# Mutating a minibinder against an HxlR-type protein

The target was the HTH hxlR-type domain-containing protein from the Terrabacteria group.

Target sequence: MKRAEGRSTCPTNFTVETFGDSWSLLIMRDLLTLGKHTFGEFLRSEERIGPSVLTDRLARLERSGIIVRTPSETDGRKVTYSATERGIEAIPLLYEAARWGLGGVPIEEDDPWEAVMAMDRHDVLDAWQQAVREGGSLLGGAESAFARLNARAGAVVDGWPGTALTRST

Starting binder sequence: GIEEMIEEVKEYFEKLIEMAEEKGNEEIKEKLEKKYKDFLRFYDYILHDDRESEEQKEEDMLIFLNDYHNFLKEMEEELQ

Here is the predicted structure of the unmutated complex.
Amino acid sequence: MKRAEGRSTCPTNFTVETFGDSWSLLIMRDLLTLGKHTFGEFLRSEERIGPSVLTDRLARLERSGIIVRTPSETDGRKVTYSATERGIEAIPLLYEAARWGLGGVPIEEDDPWEAVMAMDRHDVLDAWQQAVREGGSLLGGAESAFARLNARAGAVVDGWPGTALTRST
Amino acid sequence: GIEEMIEEVKEYFEKLIEMAEEKGNEEIKEKLEKKYKDFLRFYDYILHDDRESEEQKEEDMLIFLNDYHNFLKEMEEELQ
Repeated sequence: MKRAEGRSTCPTNFTVETFGDSWSLLIMRDLLTLGKHTFGEFLRSEERIGPSVLTDRLARLERSGIIVRTPSETDGRKVTYSATERGIEAIPLLYEAARWGLGGVPIEEDDPWEAVMAMDRHDVLDAWQQAVREGGSLLGGAESAFARLNARAGAVVDGWPGTALTRST
Repeated sequence: GIEEMIEEVKEYFEKLIEMAEEKGNEEIKEKLEKKYKDFLRFYDYILHDDRESEEQKEEDMLIFLNDYHNFLKEMEEELQ
């Protein structure tokens, strides 16, 4: 969908028409934050998206140029999804959505988003975007952007008890 | 088992597409045809995911089949 084809040309309205349903941003969160890439991985979201809704939302995000589907060279039935550069541009949106959401009802003290928000915003966004371009994510795995930021913090603060702040979840 | 459930969902799609055609309901017929194409494509994505155990793929498939069966029940009610 192009901006001119929406209800108005307002860029905020374009964002709402792209991500304003209950699922599209959560799919992008799973991809960009947790490193999910396959239909089965998205299906197992904590929010339990229905399979038929998931198929529709993945197709919409692909048509909008936000994600790309890559079939395996050896078997076209083996498919992964990854973010395009346009999709990577949603990272600051996800960051601010989480920041706003943390201002709501208090949650468990071990929320990984609180640890992320304790870091410098510019550093987080840069490391996150770079990780995704390299096939990684913010929180997924030992080579996540969060793990790398914590390792750098520990190395810079020599002798200080503020060791790398990591939370595996 | 699961193979029987897959065939049941396929047969249900084909029955409802035929019923929509017989009733002249092009809107529901097109909706069913689009969903059937998606079902067949994404069924393959679950089945051929080498990164998952056979147990996990079976669990994913059961969730998938149940969701599409419920969609078909809703479409049948709309056709009645």

Every structure and binding outcome here was computed rather than measured.

## 1. Tyr45Glu

Tyr45Glu, in the binder's second helix, was predicted to stabilize the complex relative to the starting design. The tyrosine had hydrogen-bonded to target Arg69. Glutamate formed a salt bridge instead, kept the contact with target Val79 and added a hydrogen bond to target Tyr81, as did binder Arg41. An acid probably suited this site because it complemented both a positive charge and a hydroxyl donor. The variant became the incumbent, the design on which further mutations were made.

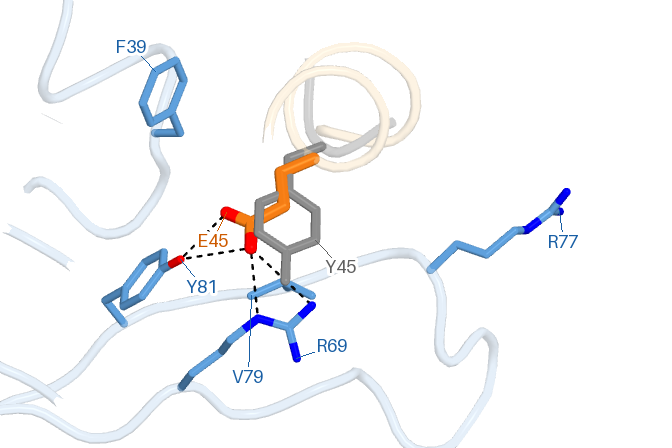
Tyr45Glu, with the old side chain in gray, the new one in orange, and target residues including Arg69, Val79 and Tyr81 in blue. Each close-up shows one of several predicted models, with close polar atoms joined by dashes; some don't hold up in repeat predictions, and the text doesn't count them.

## 2. His48Glu

At the end of helix 2, His48Glu was computed to be unfavorable and was dropped. Glutamate replaced histidine's hydrogen bond to target Arg77 with a salt bridge, but also lay near target Asp75. Repulsion between the acids may have outweighed the new pairing.

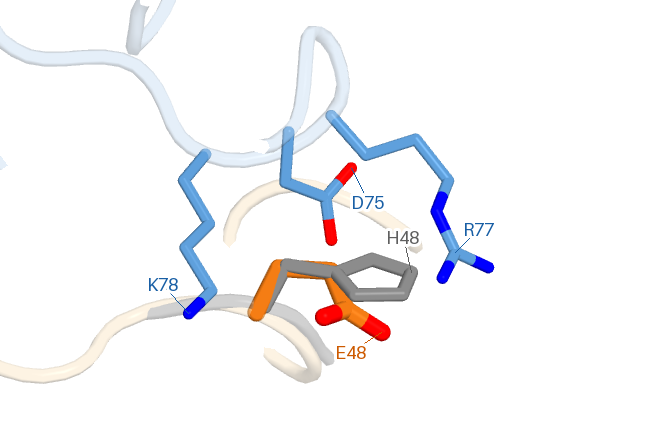
His48Glu beside target Asp75, Arg77 and Lys78.

## 3. Lys34Tyr and Asp38Leu

Together, Lys34Tyr and Asp38Leu in helix 2 were expected to enhance affinity. Tyrosine traded lysine's salt bridge with target Asp56 for hydrogen bonds to target Asp56 and Arg63. Binder Asp38 had only grazed target Thr55, whereas leucine rested against target Thr55 and Asp56. Better packing and the removal of an acid near an acidic target residue plausibly helped, though neither mutation was tested alone. Both were carried forward.

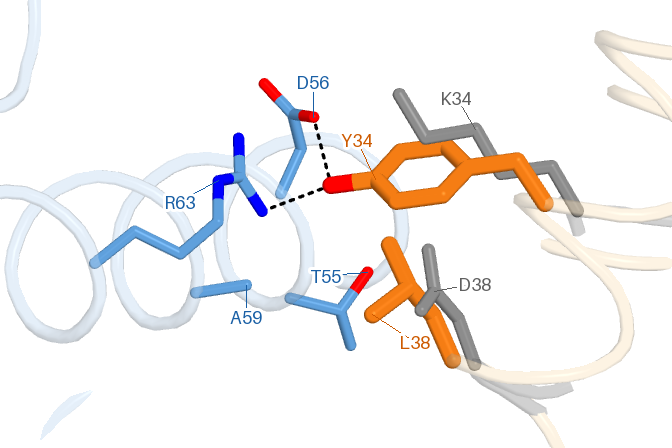
Lys34Tyr and Asp38Leu with target Thr55, Asp56, Ala59 and Arg63.

## 4. Glu52Tyr and Gln56Tyr

Glu52Tyr, in the loop after helix 2, and Gln56Tyr, in helix 3, were predicted to destabilize the complex greatly. Both tyrosines lay against target Arg44, and binder Tyr52 also reached target Gly40 and Glu41, but the glutamate's salt bridge to that arginine was gone. Aromatic contact apparently made a poor substitute for charge pairing. Farther away, binder Tyr34 lost its hydrogen bond to target Arg63. The incumbent stayed.

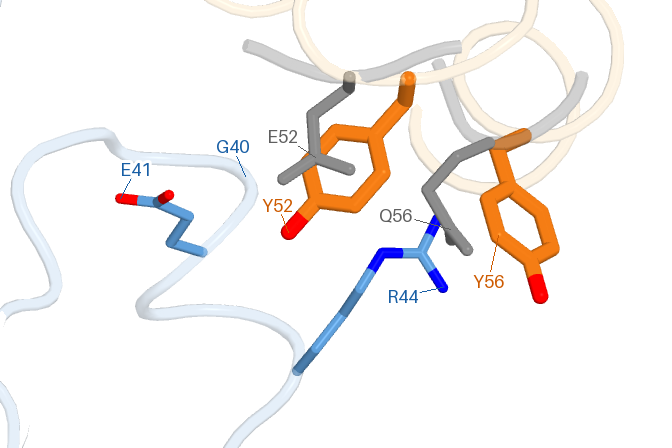
Glu52Tyr and Gln56Tyr near target Gly40, Glu41 and Arg44.

## 5. Phe64Val and Tyr68Thr

The helix 3 pair Phe64Val and Tyr68Thr was computed to be strongly unfavorable and was discarded. Valine still touched target Phe39 and Pro51, but threonine kept none of tyrosine's steady contact with target Ser52 and Thr55. The shorter side chains probably covered this surface less fully, and their β-branching may also have strained the helix.

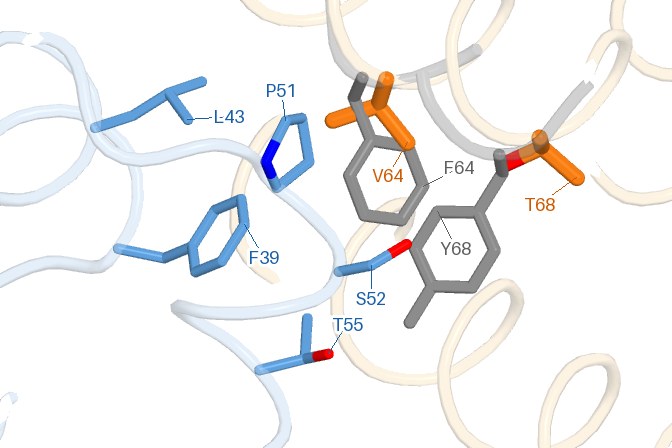
Phe64Val and Tyr68Thr with target Phe39, Pro51, Ser52 and Thr55.

## 6. Asp49Lys and Gln56Leu

Combining Asp49Lys in the loop with Gln56Leu in helix 3 was expected to reduce affinity sharply, and neither was kept. In the incumbent, the aspartate hydrogen-bonded to target Thr38 and the glutamine leaned on target Arg44. The variant could not be placed reliably on the target, so its contacts offered no explanation.

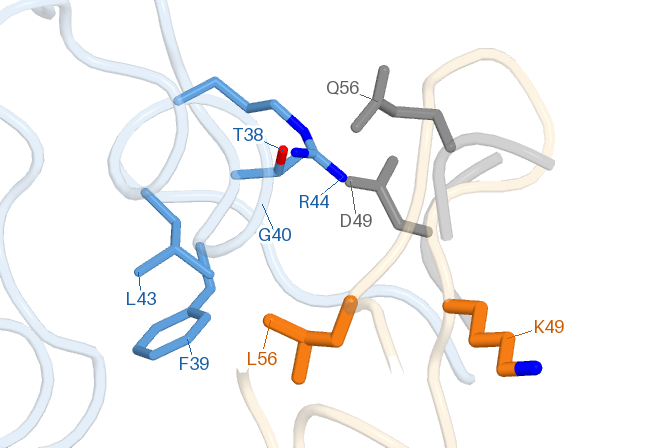
Asp49Lys and Gln56Leu with target Thr38, Gly40 and Arg44.

## 7. His48Phe

His48Phe was computed to be roughly neutral, leaving the incumbent in place. Phenylalanine stayed against target Arg77 but gave up the hydrogen bond to it and the contact with target Lys78. That bond therefore seemed dispensable: this position tolerated another ring, although it had not tolerated an acid.

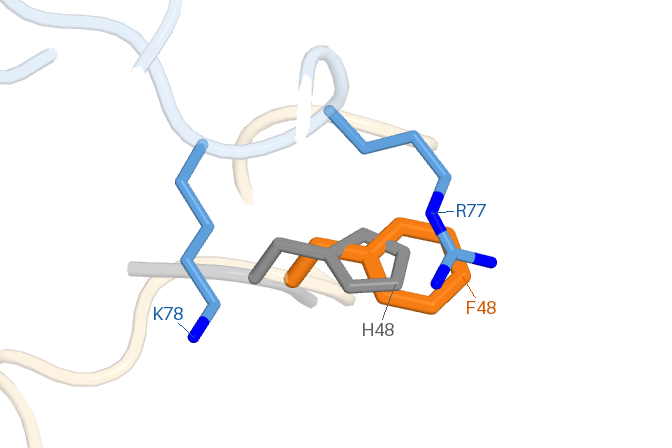
His48Phe beside target Arg77 and Lys78.

## 8. Glu45Ala and Asp49Ile

Glu45Ala with Asp49Ile was predicted to destabilize the complex severely, so the incumbent remained. The mutations removed the carboxylate that engaged target Arg69 and Tyr81 and the loop aspartate that bonded to target Thr38. Losing these polar anchors was a plausible cause, but no dependable binding arrangement emerged to support that reading.

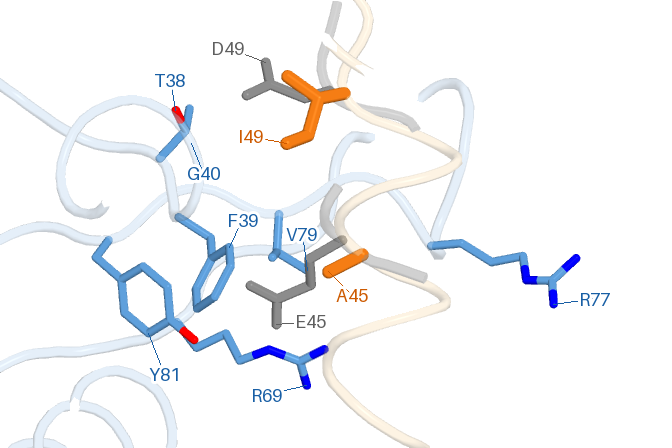
Glu45Ala and Asp49Ile with target Thr38, Arg69, Val79 and Tyr81.

## 9. Leu38Thr and Asp67Val

The variant carrying Leu38Thr in helix 2 and Asp67Val in helix 3 was computed to be highly unfavorable. Threonine scarcely reached target Thr55, where leucine had fitted closely. Valine preserved contact with target Pro51 but could not reproduce aspartate's hydrogen bonds to the backbone and side chain of target Ser52. Either loss could have mattered, and both mutations were dropped.

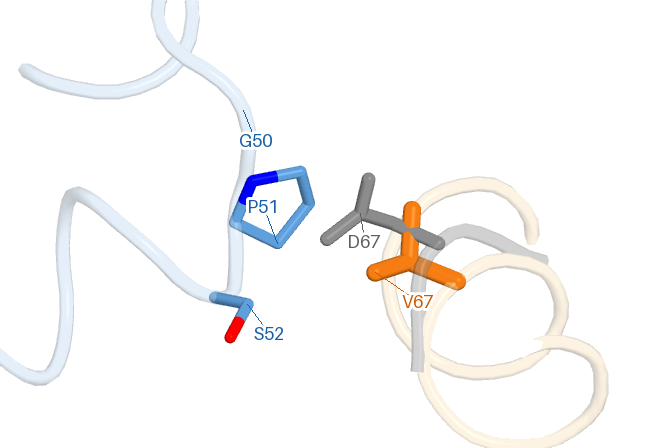
Asp67Val near target Gly50, Pro51 and Ser52.

## 10. Tyr34Phe and Arg41Lys

Tyr34Phe and Arg41Lys, both in helix 2, were expected to reduce affinity greatly and were not retained. Lacking the hydroxyl, phenylalanine lost the hydrogen bonds to target Asp56 and Arg63. Lysine maintained arginine's salt bridge with target Glu62 but not its hydrogen bond to target Tyr81. Conserving ring and charge was apparently insufficient when particular hydrogen-bonding groups disappeared.

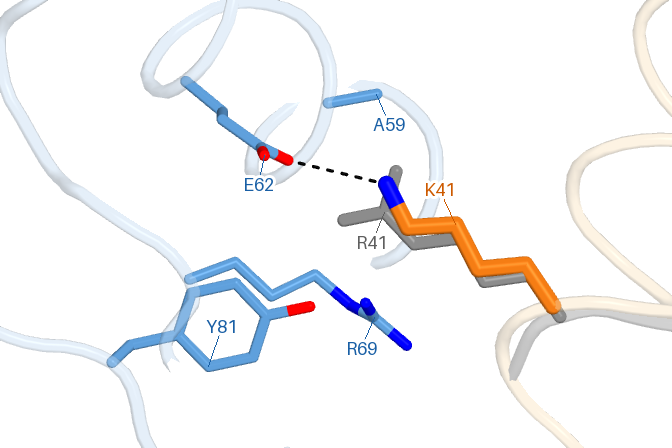
Arg41Lys with target Glu62, Arg69 and Tyr81.

## 11. Tyr34Arg and Phe42Tyr

Pairing Tyr34Arg with Phe42Tyr in helix 2 was predicted to destabilize the complex markedly. The new arginine found no lasting partner in place of tyrosine's bonds to target Asp56 and Arg63. Binder Tyr42 retained the packing against target Phe39, Thr55 and Leu58 and hydrogen-bonded to target Tyr81, while binder Arg41 lost its own bond there. The added hydroxyl may thus have merely displaced an existing interaction. The incumbent was unchanged.

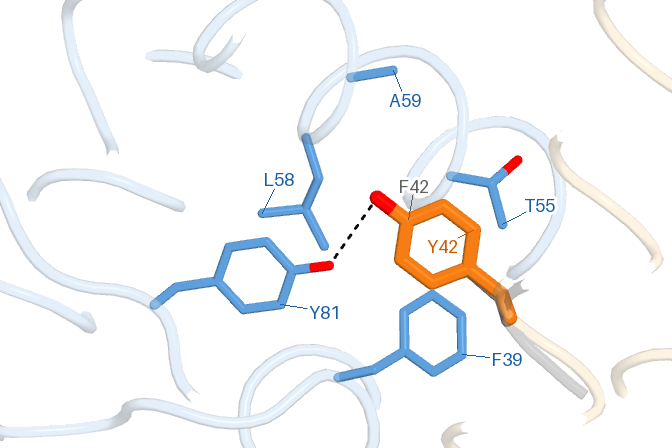
Phe42Tyr among target Phe39, Thr55, Leu58 and Tyr81.

## 12. Arg41Asp and Asp67Ile

Arg41Asp plus Asp67Ile was computed to be very unfavorable and was set aside. With no trustworthy model of the bound variant, only the old contacts offered clues. An acid replaced the binder's partner for target Glu62, possibly creating repulsion, and isoleucine's side chain could not hydrogen-bond to target Ser52.

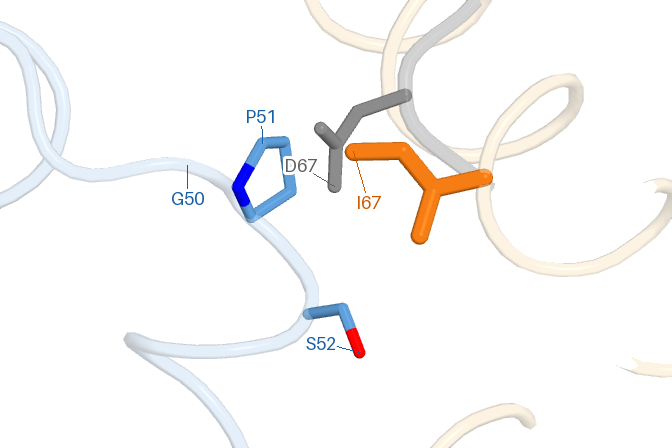
Asp67Ile near target Gly50, Pro51 and Ser52.

## 13. Asp44Asn and His48Phe

Affinity was expected to stay about the same with Asp44Asn and His48Phe, so the incumbent stood. Binder position 44, in helix 2, only brushed target Arg77 with either side chain, and phenylalanine again lay against that arginine without histidine's hydrogen bond. Comparison with His48Phe alone suggested that neutralizing binder Asp44 mattered little.

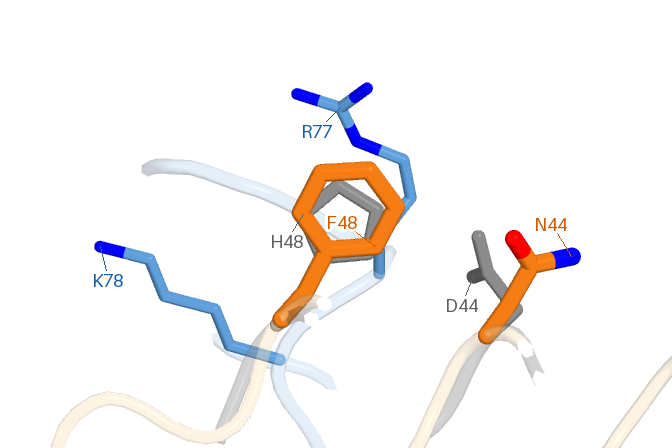
Asp44Asn and His48Phe beside target Arg77 and Lys78.

## 14. Lys35Phe and Asp44Ser

Lys35Phe and Asp44Ser, both in helix 2, were predicted to stabilize the complex greatly. Lysine had hydrogen-bonded to the backbone of target Ser52. Phenylalanine instead spread across target Ser52 and Asp56, and neighboring binder Tyr34 gained packing against that same aspartate. Binder Ser44 remained at the fringe of target Arg77. The contacts suggested a benefit from covering the target helix with a broad ring, but no variant separated the two mutations. Both entered the new incumbent.

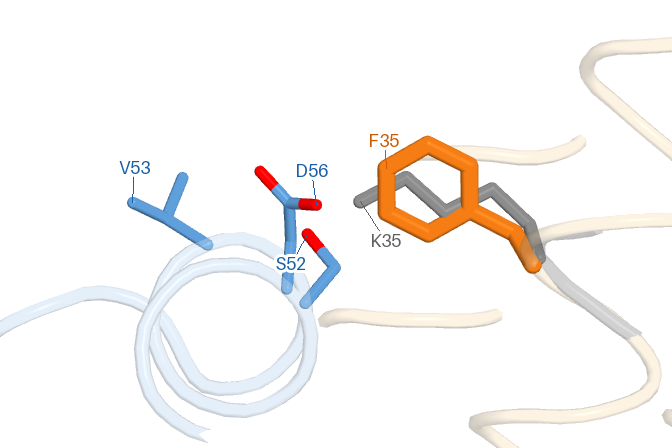
Lys35Phe with target Ser52, Val53 and Asp56.

## 15. Leu38Glu and Ile46Tyr

The helix 2 combination of Leu38Glu and Ile46Tyr was expected to reduce affinity steeply and was rejected. The binder shifted on the target. Glutamate kept leucine's contact with target Thr55 and paired with target Arg69, but tyrosine lost isoleucine's hold on target Phe39. Binder Tyr34 also parted from target Asp56, and binder Arg41 from target Glu62. The new interactions probably could not repay this wider disruption.

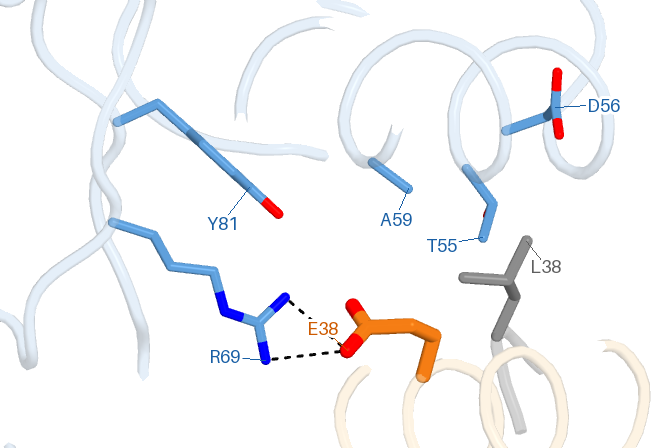
Leu38Glu with target Thr55, Asp56 and Arg69.

## 16. Arg41Val and Asp49Tyr

Arg41Val with Asp49Tyr was computed to be unfavorable, and the incumbent was kept. Valine gave up arginine's links to target Glu62 and Tyr81 and hardly reached target Arg69. Tyrosine settled against target Gly40 instead of bonding to target Thr38. Binder Glu52 picked up a hydrogen bond to that threonine, perhaps cushioning the loss.

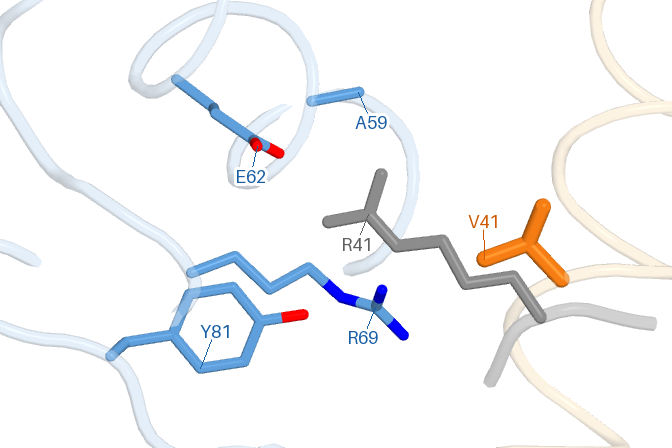
Arg41Val with target Glu62, Arg69 and Tyr81.

## What this target wants from a binder

The best design was variant 14, carrying Lys34Tyr, Lys35Phe, Asp38Leu, Asp44Ser and Tyr45Glu. It was computed to be far more favorable than the start, with a confidently modelled interface.

Final binder sequence: GIEEMIEEVKEYFEKLIEMAEEKGNEEIKEKLEYFYKLFLRFYSEILHDDRESEEQKEEDMLIFLNDYHNFLKEMEEELQ

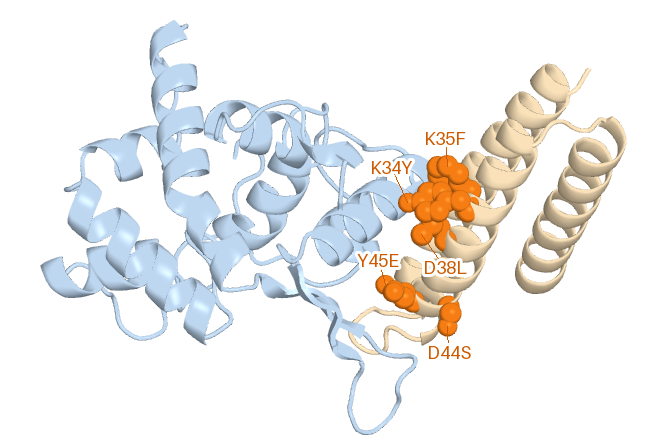
The final complex, with the target in pale blue, the binder in pale orange and side chains that differ from the start as orange spheres.

Along binder helix 2, the predictions favored aromatic and nonpolar side chains against the target helix spanning Ser52 to Arg63: Tyr34 with its hydroxyl, Phe35, Leu38 and Phe42. Beside these, they favored binder Ile46 on target Phe39, an acid at binder position 45 for target Arg69 and Tyr81, and binder Arg41 for target Glu62 and Tyr81. Binder position 48 accepted histidine or phenylalanine, and position 44 appeared permissive toward small polar residues.

In the binder's loop and helix 3, the favored designs kept Asp49 for target Thr38, Glu52 for target Arg44 and Asp67 for target Ser52, along with rings at binder positions 64 and 68.

The predictions disfavored placing an acid near target Asp75, making binder Leu38 polar, shrinking the helix 3 rings and stripping hydrogen-bonding groups from binder positions 34, 41, 49 or 67. Most of these preferences came from paired mutations, so the evidence for individual side chains was firmest at binder positions 45 and 48.